Mutational analysis of a minibinder against a Crp family regulatory protein

The surface covered by the binder lay near the N terminus of a Crp family regulatory protein from Lactobacillaceae, and comprised short helices and a connecting loop. The binder was an 87-residue miniprotein. All structures and outcomes were computed rather than measured, each effect being inferred by comparing how favorably the modelled interfaces were rated.

The target sequence was: MMNDLAALVAQEPVLQQLLRTCPLHIINAFQIEHYAVDEFQFDQGAQYDNTYILAAGKVKIYLMSAGGKAVALDIYEKGAFIGEQEALLDKPYSASVVNLTPVTVLRIPNDLFKTWLKEDQHFSQELIVNLSAQIYTLTNRTERYSLHSALDQAISYLIWATRRNQVVTRTNLLNEVDTSSRNLNRIIKQLRDLDVITVDKSQISVTNLPQLITILRNEG

The starting binder sequence was: MKGYVLFRLSDGDFLTLEYPADEKPELSPDEVLELVERNKDSLSDADLADAREDARKGDYQLFNFTGGEDDDENRRKVQAFIDAFRN

Backbone model:
């Protein structure tokens, strides 16, 4: 058991780095487990008692949509944790997990994972950086998703103003669309590239109202 | 036949204490603490404090090579463990 863990860690630099300051009583608590494809699974909404470190292979993190389709959130590779956030929060899994390849994992009870975090300040700092990086990535994805909502707002205002023969300025549009100035510039460029508006100085004119309406309906 | 008790020190290095495993291959927690106390004169004050605390907490690794392997091979196994977990 301990010889097998030492051998695995010696072969995997990511595990060496992760465990280099780990107390020996925590190291003694890890169990090495191997799973064939599809056998390492956790269900969104269920409560589990262990935290895992992925030593080899790939794991998909996903949500089930209302229509029964899976929406992939991420694919984890060696060095990644499974269940650590839920262990810290004492909450059910927020997403489902399945392995895409055969995997080797290190399993530890949640209580001992939390003890490790308390006793190993270096590990705690590395985990904070890792979780911060995940939040940063999710923030960037959320900004990109909101572009479609802001596009709908911009198109709706342009249709409304054109039907009333009202002049539209960039300032008017920025005031009426819930978005950043940078994102509004992207929207304006997108509509110009589609030949549905022209921009003269700060004045925006609709040049193809039927097509603008079509874009709005297709953005759904 | 030699057994070993391994402690991780607060500076990230390791302390290894040997014991005769022929008669008692497994040490109880109290016996590990007794081993530390028997070696106190060969340890710095800092290492002794670390080893005492680790012994009380059960934060050590016991190697009791009772399988008939020679001492040189057993020493290499302990060193391989140290090398895998040295920071």
């Amino acid at each position: 058991m301990m010889n097998d863990l030492a051998a695995l860690v010696a072969q995997e630099p990511v595990l060496q780095q992760l465990l280099r300051t780990c107390p020996l009583h925590i190291i003694n608590a890890f169990q090495i487990e191997h799973y064939a494809v599809d056998e390492f699974q956790f269900d969104q909404g269920a409560q589990y008692d262990n935290t895992y470190i992925l030593a080899a292979g790939k794991v998909k993190i996903y949500l089930m949509s209302a229509g029964g389709k899976a929406v992939a959130l991420d694919i984890y590779e060696k060095g990644a944790f499974i269940g650590e956030q839920e262990a810290l929060l004492d909450k059910p899994y927020s997403a489902s997990v399945v392995n895409l390849t055969p995997v080797t994992v290190l399993r530890i009870p949640n209580d001992l994972f939390k003890t490790w975090l308390k006793e190993d300040q270096h590990f705690s700092q590395e985990l904070i950086v890792n979780l911060s990086a995940q939040i940063y990535t999710l923030t960037n994805r959320t900004e990109r998703y909101s572009l479609h909502s802001a596009l709908d707002q911009a198109i709706s205002y342009l249709i409304w103003a054109t039907r009333r023969n009202q002049v539209v300025t960039r300032t008017n549009l920025l005031n009426e669309v819930d978005t950043s100035s940078r994102n509004l510039n992207r929207i304006i460029k997108q509509l110009r590239d589609l030949d549905v508006i022209t921009v003269d100085k700060s004045q925006i004119s609709v040049t193809n109202l039927p097509q603008l309406i079509t874009i709005l309906r297709n953005e759904g | 036949m030699k057994g070993y008790v391994l402690f991780r020190l607060s500076d990230g290095d390791f302390l290894t204490l040997e014991y005769p495993a022929d008669e008692k291959p497994e040490l109880s927690p109290d016996e590990v603490l007794e081993l530390v106390e028997r070696n106190k004169d060969s340890l710095s004050d800092a290492d002794l404090a670390d080893a005492r605390e680790d012994a009380r907490k059960g934060d050590y690794q016991l190697f009791n090579f009772t399988g008939g392997e020679d001492d040189d091979e057993n020493r290499r196994k302990v060193q391989a463990f140290i090398d895998a977990f040295r920071n």

Each step introduced mutations into the current lead, meaning the best design up to that point. The first lead was the starting design, which could not be placed on the target with confidence.

In comparison to the starting design, the binder carrying F14W and Q61S showed a predicted gain in affinity. A defined complex emerged, in which W14, on the binder's second strand, rested against target L24, and S61, on its third strand, hydrogen-bonded to target N28. A broad aromatic ring suits an exposed leucine and a hydroxyl suits an amide, but the paired change left the share of each unknown. Both mutations were carried forward.

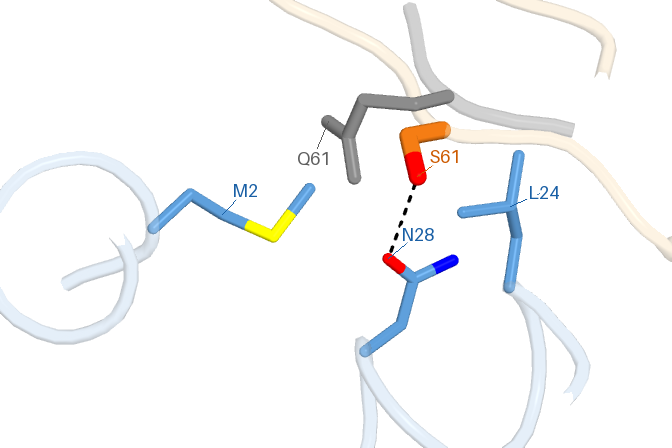
Q61S is shown near target M2, L24 and N28, with the old side chain in gray, the new one in orange and target residues in blue. Each close-up shows one of several predicted models, with close polar atoms joined by dashes; some don't hold up in repeat predictions, and the text doesn't count them.

With D59I and L62G in place, predicted binding fell sharply, and the lead was retained. Binder D59, in a loop, had hydrogen-bonded to the backbone of target L24 and H25 while lying against H25, and binder L62 had only grazed target M2. The variant had no reliable placement. Isoleucine cannot reproduce those side-chain hydrogen bonds, and glycine may also have loosened the third strand.

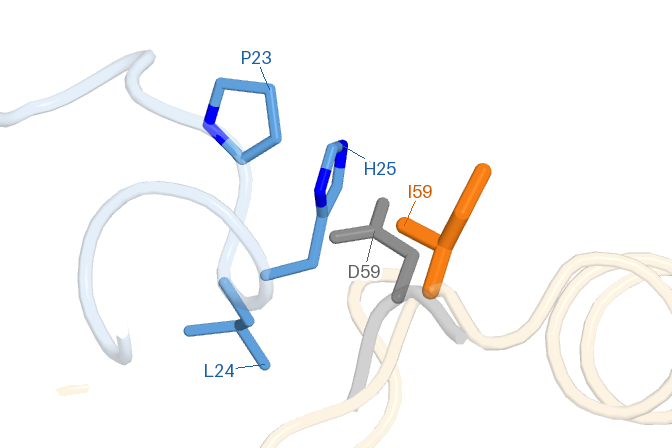
D59I is overlaid on the earlier design's pose, beside target P23, L24 and H25.

With the current lead as the baseline, F7L and Y60F lowered predicted affinity and were discarded. Binder position 7, on the first strand, only brushed target L24 with either side chain. Loop position 60 kept its hydrogen bond to target N28, which used the binder's backbone and so needed no tyrosine hydroxyl. Binder A84 even gained contact with target A10, so the contacts did not explain the decline.

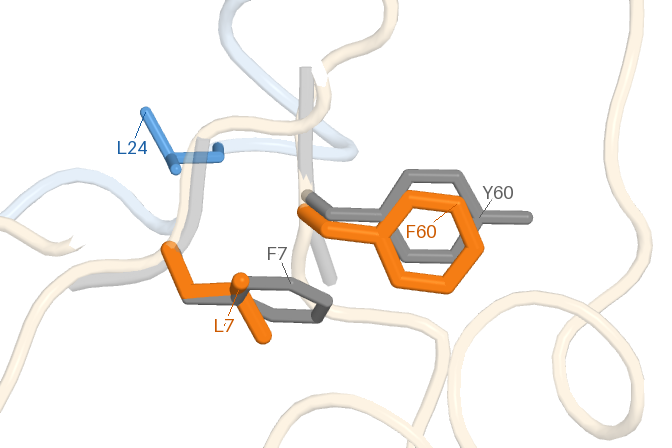
Y60F and F7L are shown with target L24.

Relative to the current lead, the binder carrying D59P and R86E showed a large predicted loss of affinity and was rejected. No dependable complex remained. Proline removed the carboxylate that had engaged the backbone of target L24 and H25, and would also have constrained the loop. Binder R86, near the C terminus, had made only glancing contact with target R20, and any benefit from placing an opposite charge there was not enough to rescue the pair.

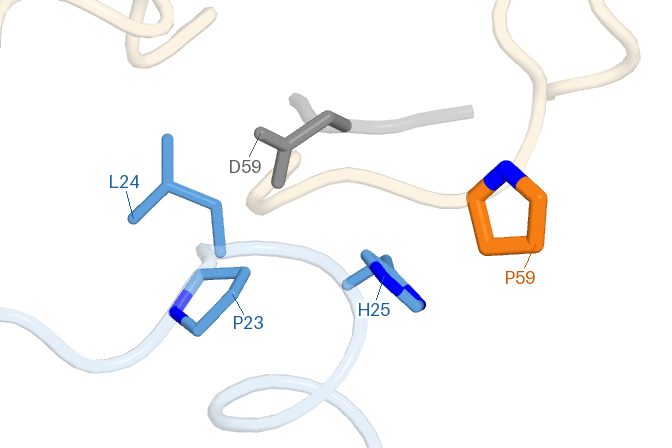
D59P is laid onto the earlier design's pose, near target P23, L24 and H25.

With G58H in place, modelled binding dropped steeply, leaving the lead unchanged. Binder G58 had scarcely touched target H25, yet its replacement left the binder without a credible position. Glycine permits backbone angles that other residues disfavor, so it may have shaped the loop that presented the neighboring D59.

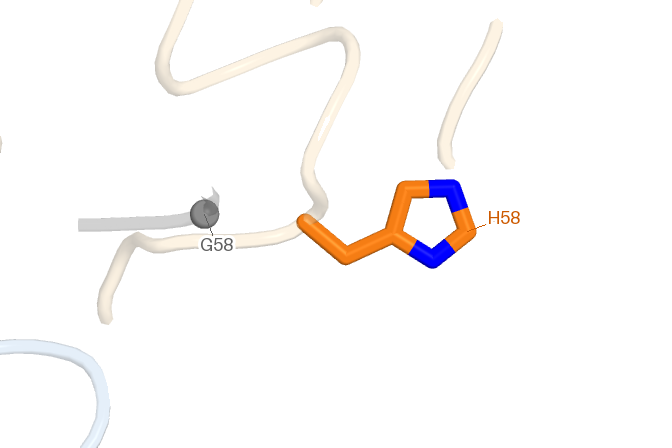
G58H is shown, with no target residue near enough to be drawn.

Taken against the current lead, D59M greatly lowered predicted affinity and was not kept. The hydrogen bonds from binder D59 to the backbone of target L24 and H25 gave way to an uncertain placement. This single mutation showed that replacing the aspartate was enough to lose the modelled complex. Backbone amides at the start of a helix commonly favor a short, negatively charged acceptor, a role that methionine could not plausibly fill.

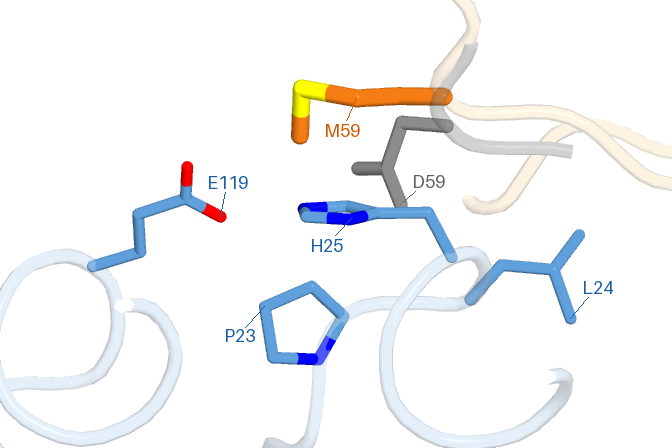
D59M is shown beside target P23, L24, H25 and E119.

In comparison to the current lead, the binder carrying A84F and N87G suffered a large loss of predicted affinity and was set aside. A84, on the binder's third helix, had nestled against target A6 and V9, whereas the terminal N87 had lightly touched target R20 and T21. The variant could not be positioned reliably. A phenyl ring may have been too large for the space between the helices, although an effect of the glycine could not be excluded.

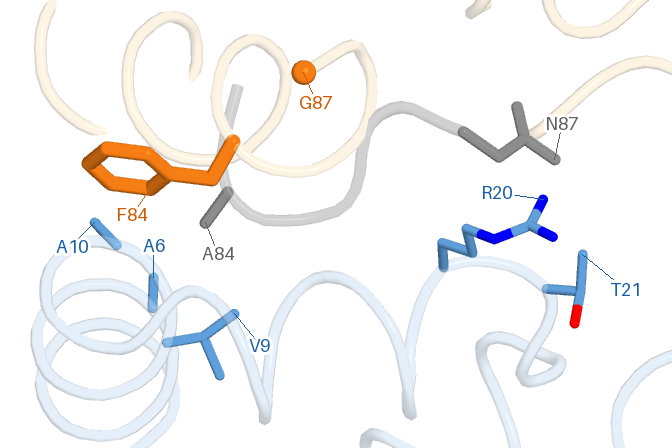
A84F and N87G are superimposed on the earlier design's pose, with target A6, V9, A10, R20 and T21.

With Y19Q and S61L in place, predicted binding stayed about level, and the lead remained as it was. Binder position 19, on the second strand, made no consistent target contact in either form. Position 61 traded its hydrogen bond to target N28 for nonpolar contact with target M2, L24 and I27. Elsewhere, binder R8 met target L24, binder F63 met target A6, and the backbone of binder N64 hydrogen-bonded to target N3. Meanwhile, binder F81 left target M2 and L24, and binder A84 left target A6. These gains and losses apparently balanced.

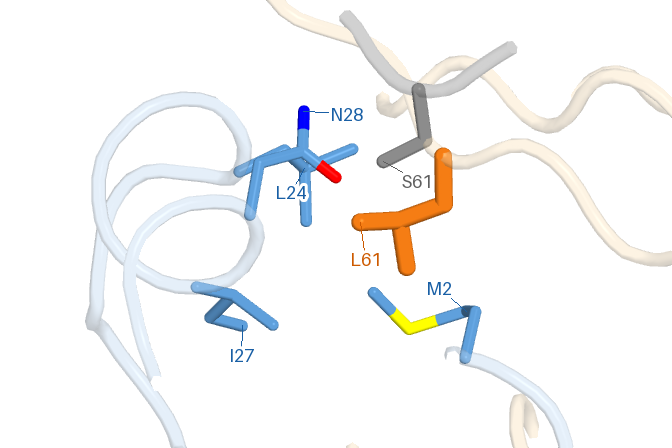
S61L is shown among target M2, L24, I27 and N28.

With the current lead as the baseline, F7L and K77A sharply lowered predicted affinity and were dropped. Binder F7 had been in marginal contact with target L24, and K77, on the third helix, had lain against target N3. The variant lacked a trustworthy placement. Both designs containing F7L had thus fared poorly, perhaps because the ring supported the binder's fold, but neither isolated that mutation.

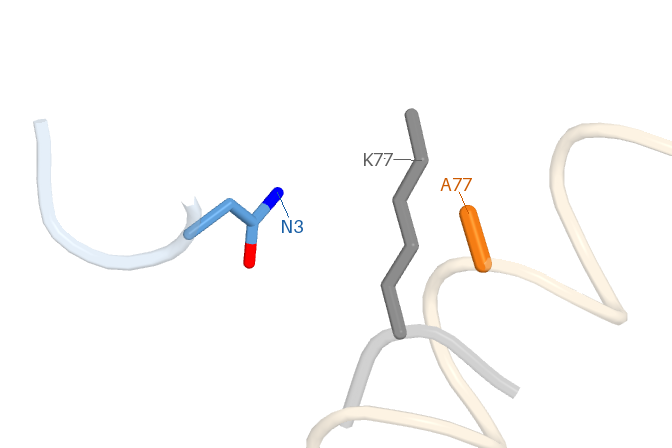
K77A is laid onto the earlier design's pose, next to target N3.

Compared with the current lead, the binder carrying W14Y and D59I showed a severe predicted loss of affinity and was rejected. Binder W14 had covered target L24, and binder D59 had engaged the backbone of target L24 and H25, but the variant yielded no convincing complex. Given the result with D59M, removal of the aspartate was a sufficient explanation, and little could be learned about the tyrosine.

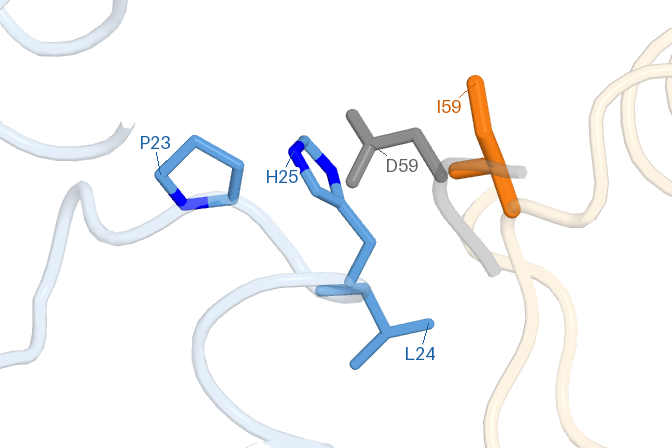
D59I is shown alongside target P23, L24 and H25.

With F85L in place, predicted binding rose substantially, and this variant became the current lead. At the end of the binder's third helix, F85 had contacted target L5, A6, V9, L19 and I27. The smaller leucine sat against target V9, Q16 and L19 instead. Binder F63 gained contact with target A6 and binder F65 with target N3, while binder F81 moved from target L24 to V9 and binder A84 lost target A6. The leucine probably let the helix settle more comfortably, suggesting that fit mattered more than the breadth of one residue's contacts.

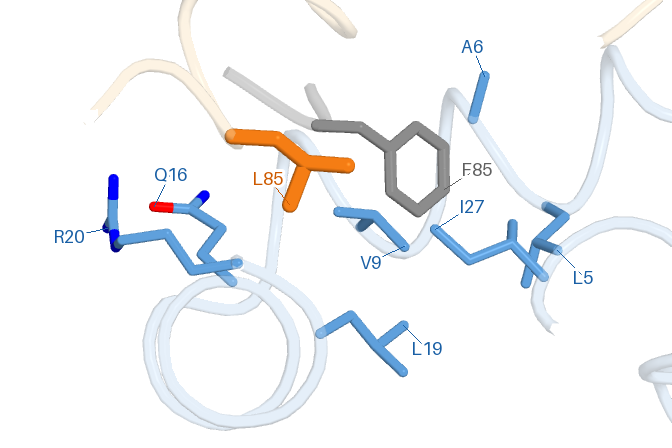
F85L is shown with target L5, A6, V9, Q16, L19, R20 and I27.

Judged against this new lead, K77A lowered predicted affinity and was not adopted. In this background, neither lysine nor alanine at binder position 77 touched the target consistently, so direct contacts did not account for the loss.

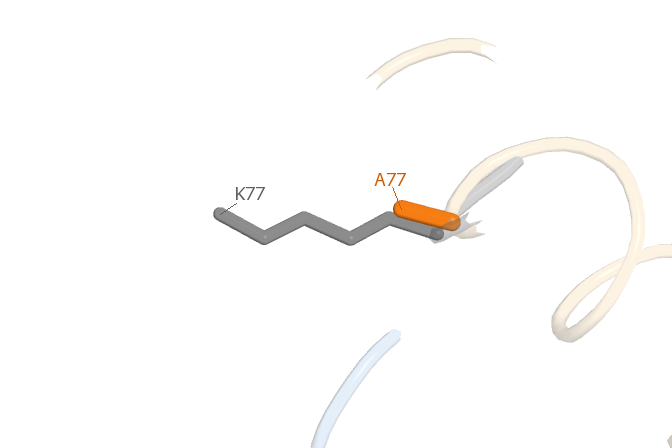
K77A is shown, with no target residue close enough to appear.

In comparison to the current lead, the binder carrying L85I and R86Q showed a large predicted loss of affinity and was discarded. Where binder L85 had fitted against target V9, Q16 and L19, isoleucine only skimmed target V9, Q16 and R20. The backbone hydrogen bond from binder R86 to target R20 also disappeared. Isoleucine branches closer to the backbone than leucine and may have seated the helix end poorly, though the two mutations were not separated.

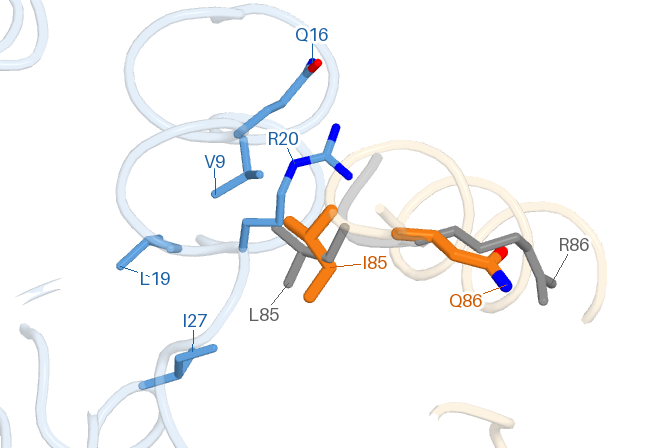
L85I and R86Q are shown near target V9, Q16, L19, R20 and I27.

With W14F and K77A in place, predicted binding rose, and both mutations entered the current lead. The restored binder F14 gave up the tryptophan's contact with target L24, which binder L6 now met. Binder A77 lay against target N3, binder N74 hydrogen-bonded to the same residue, and binder F81 reached target I27. Contacts were lost between binder F63, F65 and F81 and target A6, N3 and V9, respectively. Since K77A alone had been unfavorable, the gain depended on the return to phenylalanine, which perhaps let the binder shift and bring alanine close to the target. W14F was not examined alone.

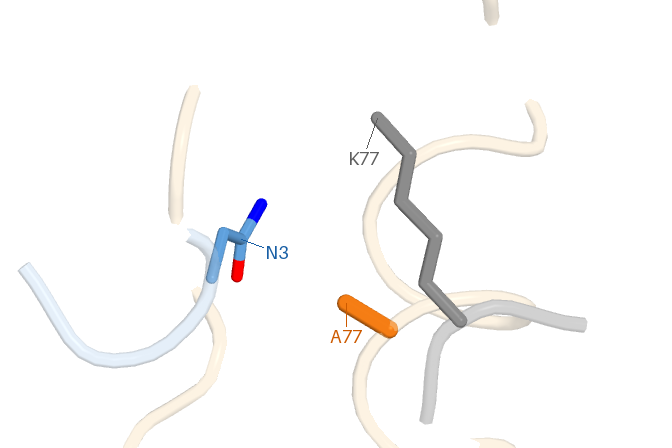
K77A is shown beside target N3.

With the current lead as the baseline, D59R and F63P drastically lowered predicted affinity and were not retained. Binder D59 had still held the backbone of target L24 and H25, and F63, on the third strand, had rested on target M2. The variant's position was unresolved. Arginine replaced a short acceptor with a long, positive donor, and proline could have disrupted the strand, so either might have sufficed.

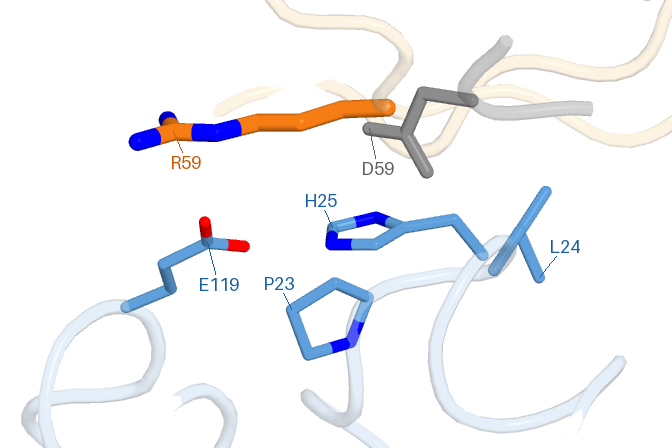
D59R is shown with target P23, L24, H25 and E119.

Relative to the current lead, the binder carrying R8M and A84H showed a large predicted loss of affinity and was rejected. R8, on the binder's first strand, had hydrogen-bonded to the backbone of target R20 and C22 and lain against T21. Binder A84 had fitted against target V9, A10 and Q16. No reliable complex survived. Methionine lacks arginine's donors for backbone carbonyls, and histidine may have crowded the helix contact, but their effects could not be distinguished.

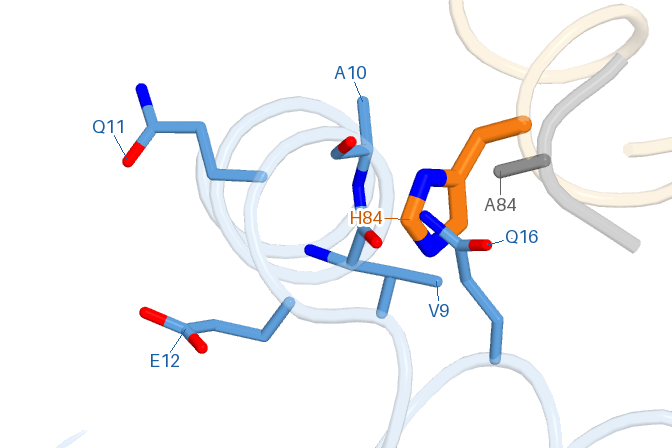
A84H is overlaid on the earlier design's pose, near target V9, A10, Q11, E12 and Q16.

With F63R in place, modelled binding fell steeply, and the lead stood. Binder F63 had covered target M2, whereas the arginine variant could not be placed with confidence. This single mutation suggested that a charged side chain was a poor substitute for the aromatic ring, whether against the methionine or within the binder's own fold.

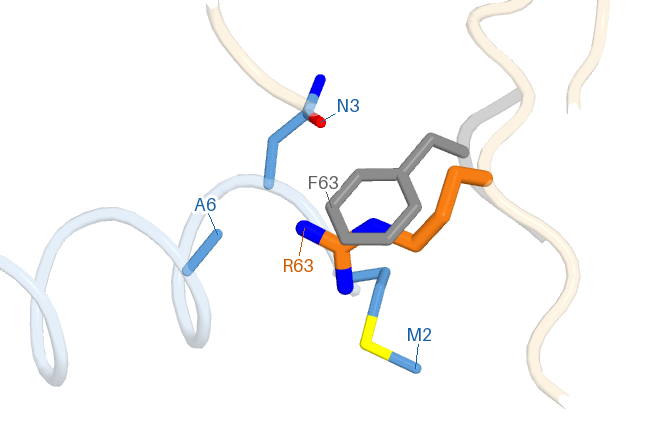
F63R is shown near target M2, N3 and A6.

The best design overall therefore carried Q61S, K77A and F85L, with position 14 back at its original phenylalanine. It was predicted to bind far better than the starting design, through a confidently modelled interface.

Its sequence was: MKGYVLFRLSDGDFLTLEYPADEKPELSPDEVLELVERNKDSLSDADLADAREDARKGDYSLFNFTGGEDDDENRRAVQAFIDALRN

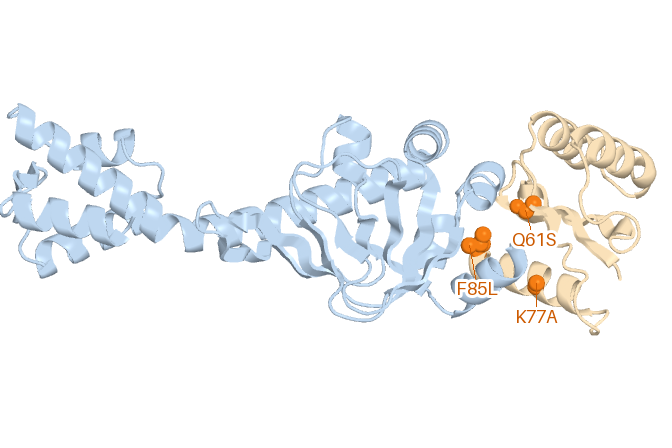
The whole final complex is shown with the target in pale blue, the binder in pale orange and the side chains that differ from the start as orange spheres.

Taken together, the predictions favored a binder that paired polar anchors on the target's backbone with closely fitted nonpolar side chains. The best-supported anchor was aspartate at binder position 59, facing target L24 and H25 and preceded by glycine at 58. Binder R8 gripped the backbone of target R20 and C22, although its contribution was never isolated. The binder's Y60 backbone and S61 engaged target N28, with leucine at 61 tolerated alongside Y19Q, and binder N74 engaged target N3.

For the nonpolar surface, the predictions favored leucine over phenylalanine at binder position 85, against target Q16 and L19, a small alanine at 84 against target V9 and A10, and phenylalanine at 63 against target M2. Binder F81 covered target M2, A6 and I27, and binder L6 covered target L24, though neither was varied. Alanine at 77 was favored only together with phenylalanine at 14. The changes to avoid, on these predictions, were replacing D59 or G58 and placing arginine at 63, and, less certainly because they came in pairs, adding bulk at 84, isoleucine at 85 or leucine at 7.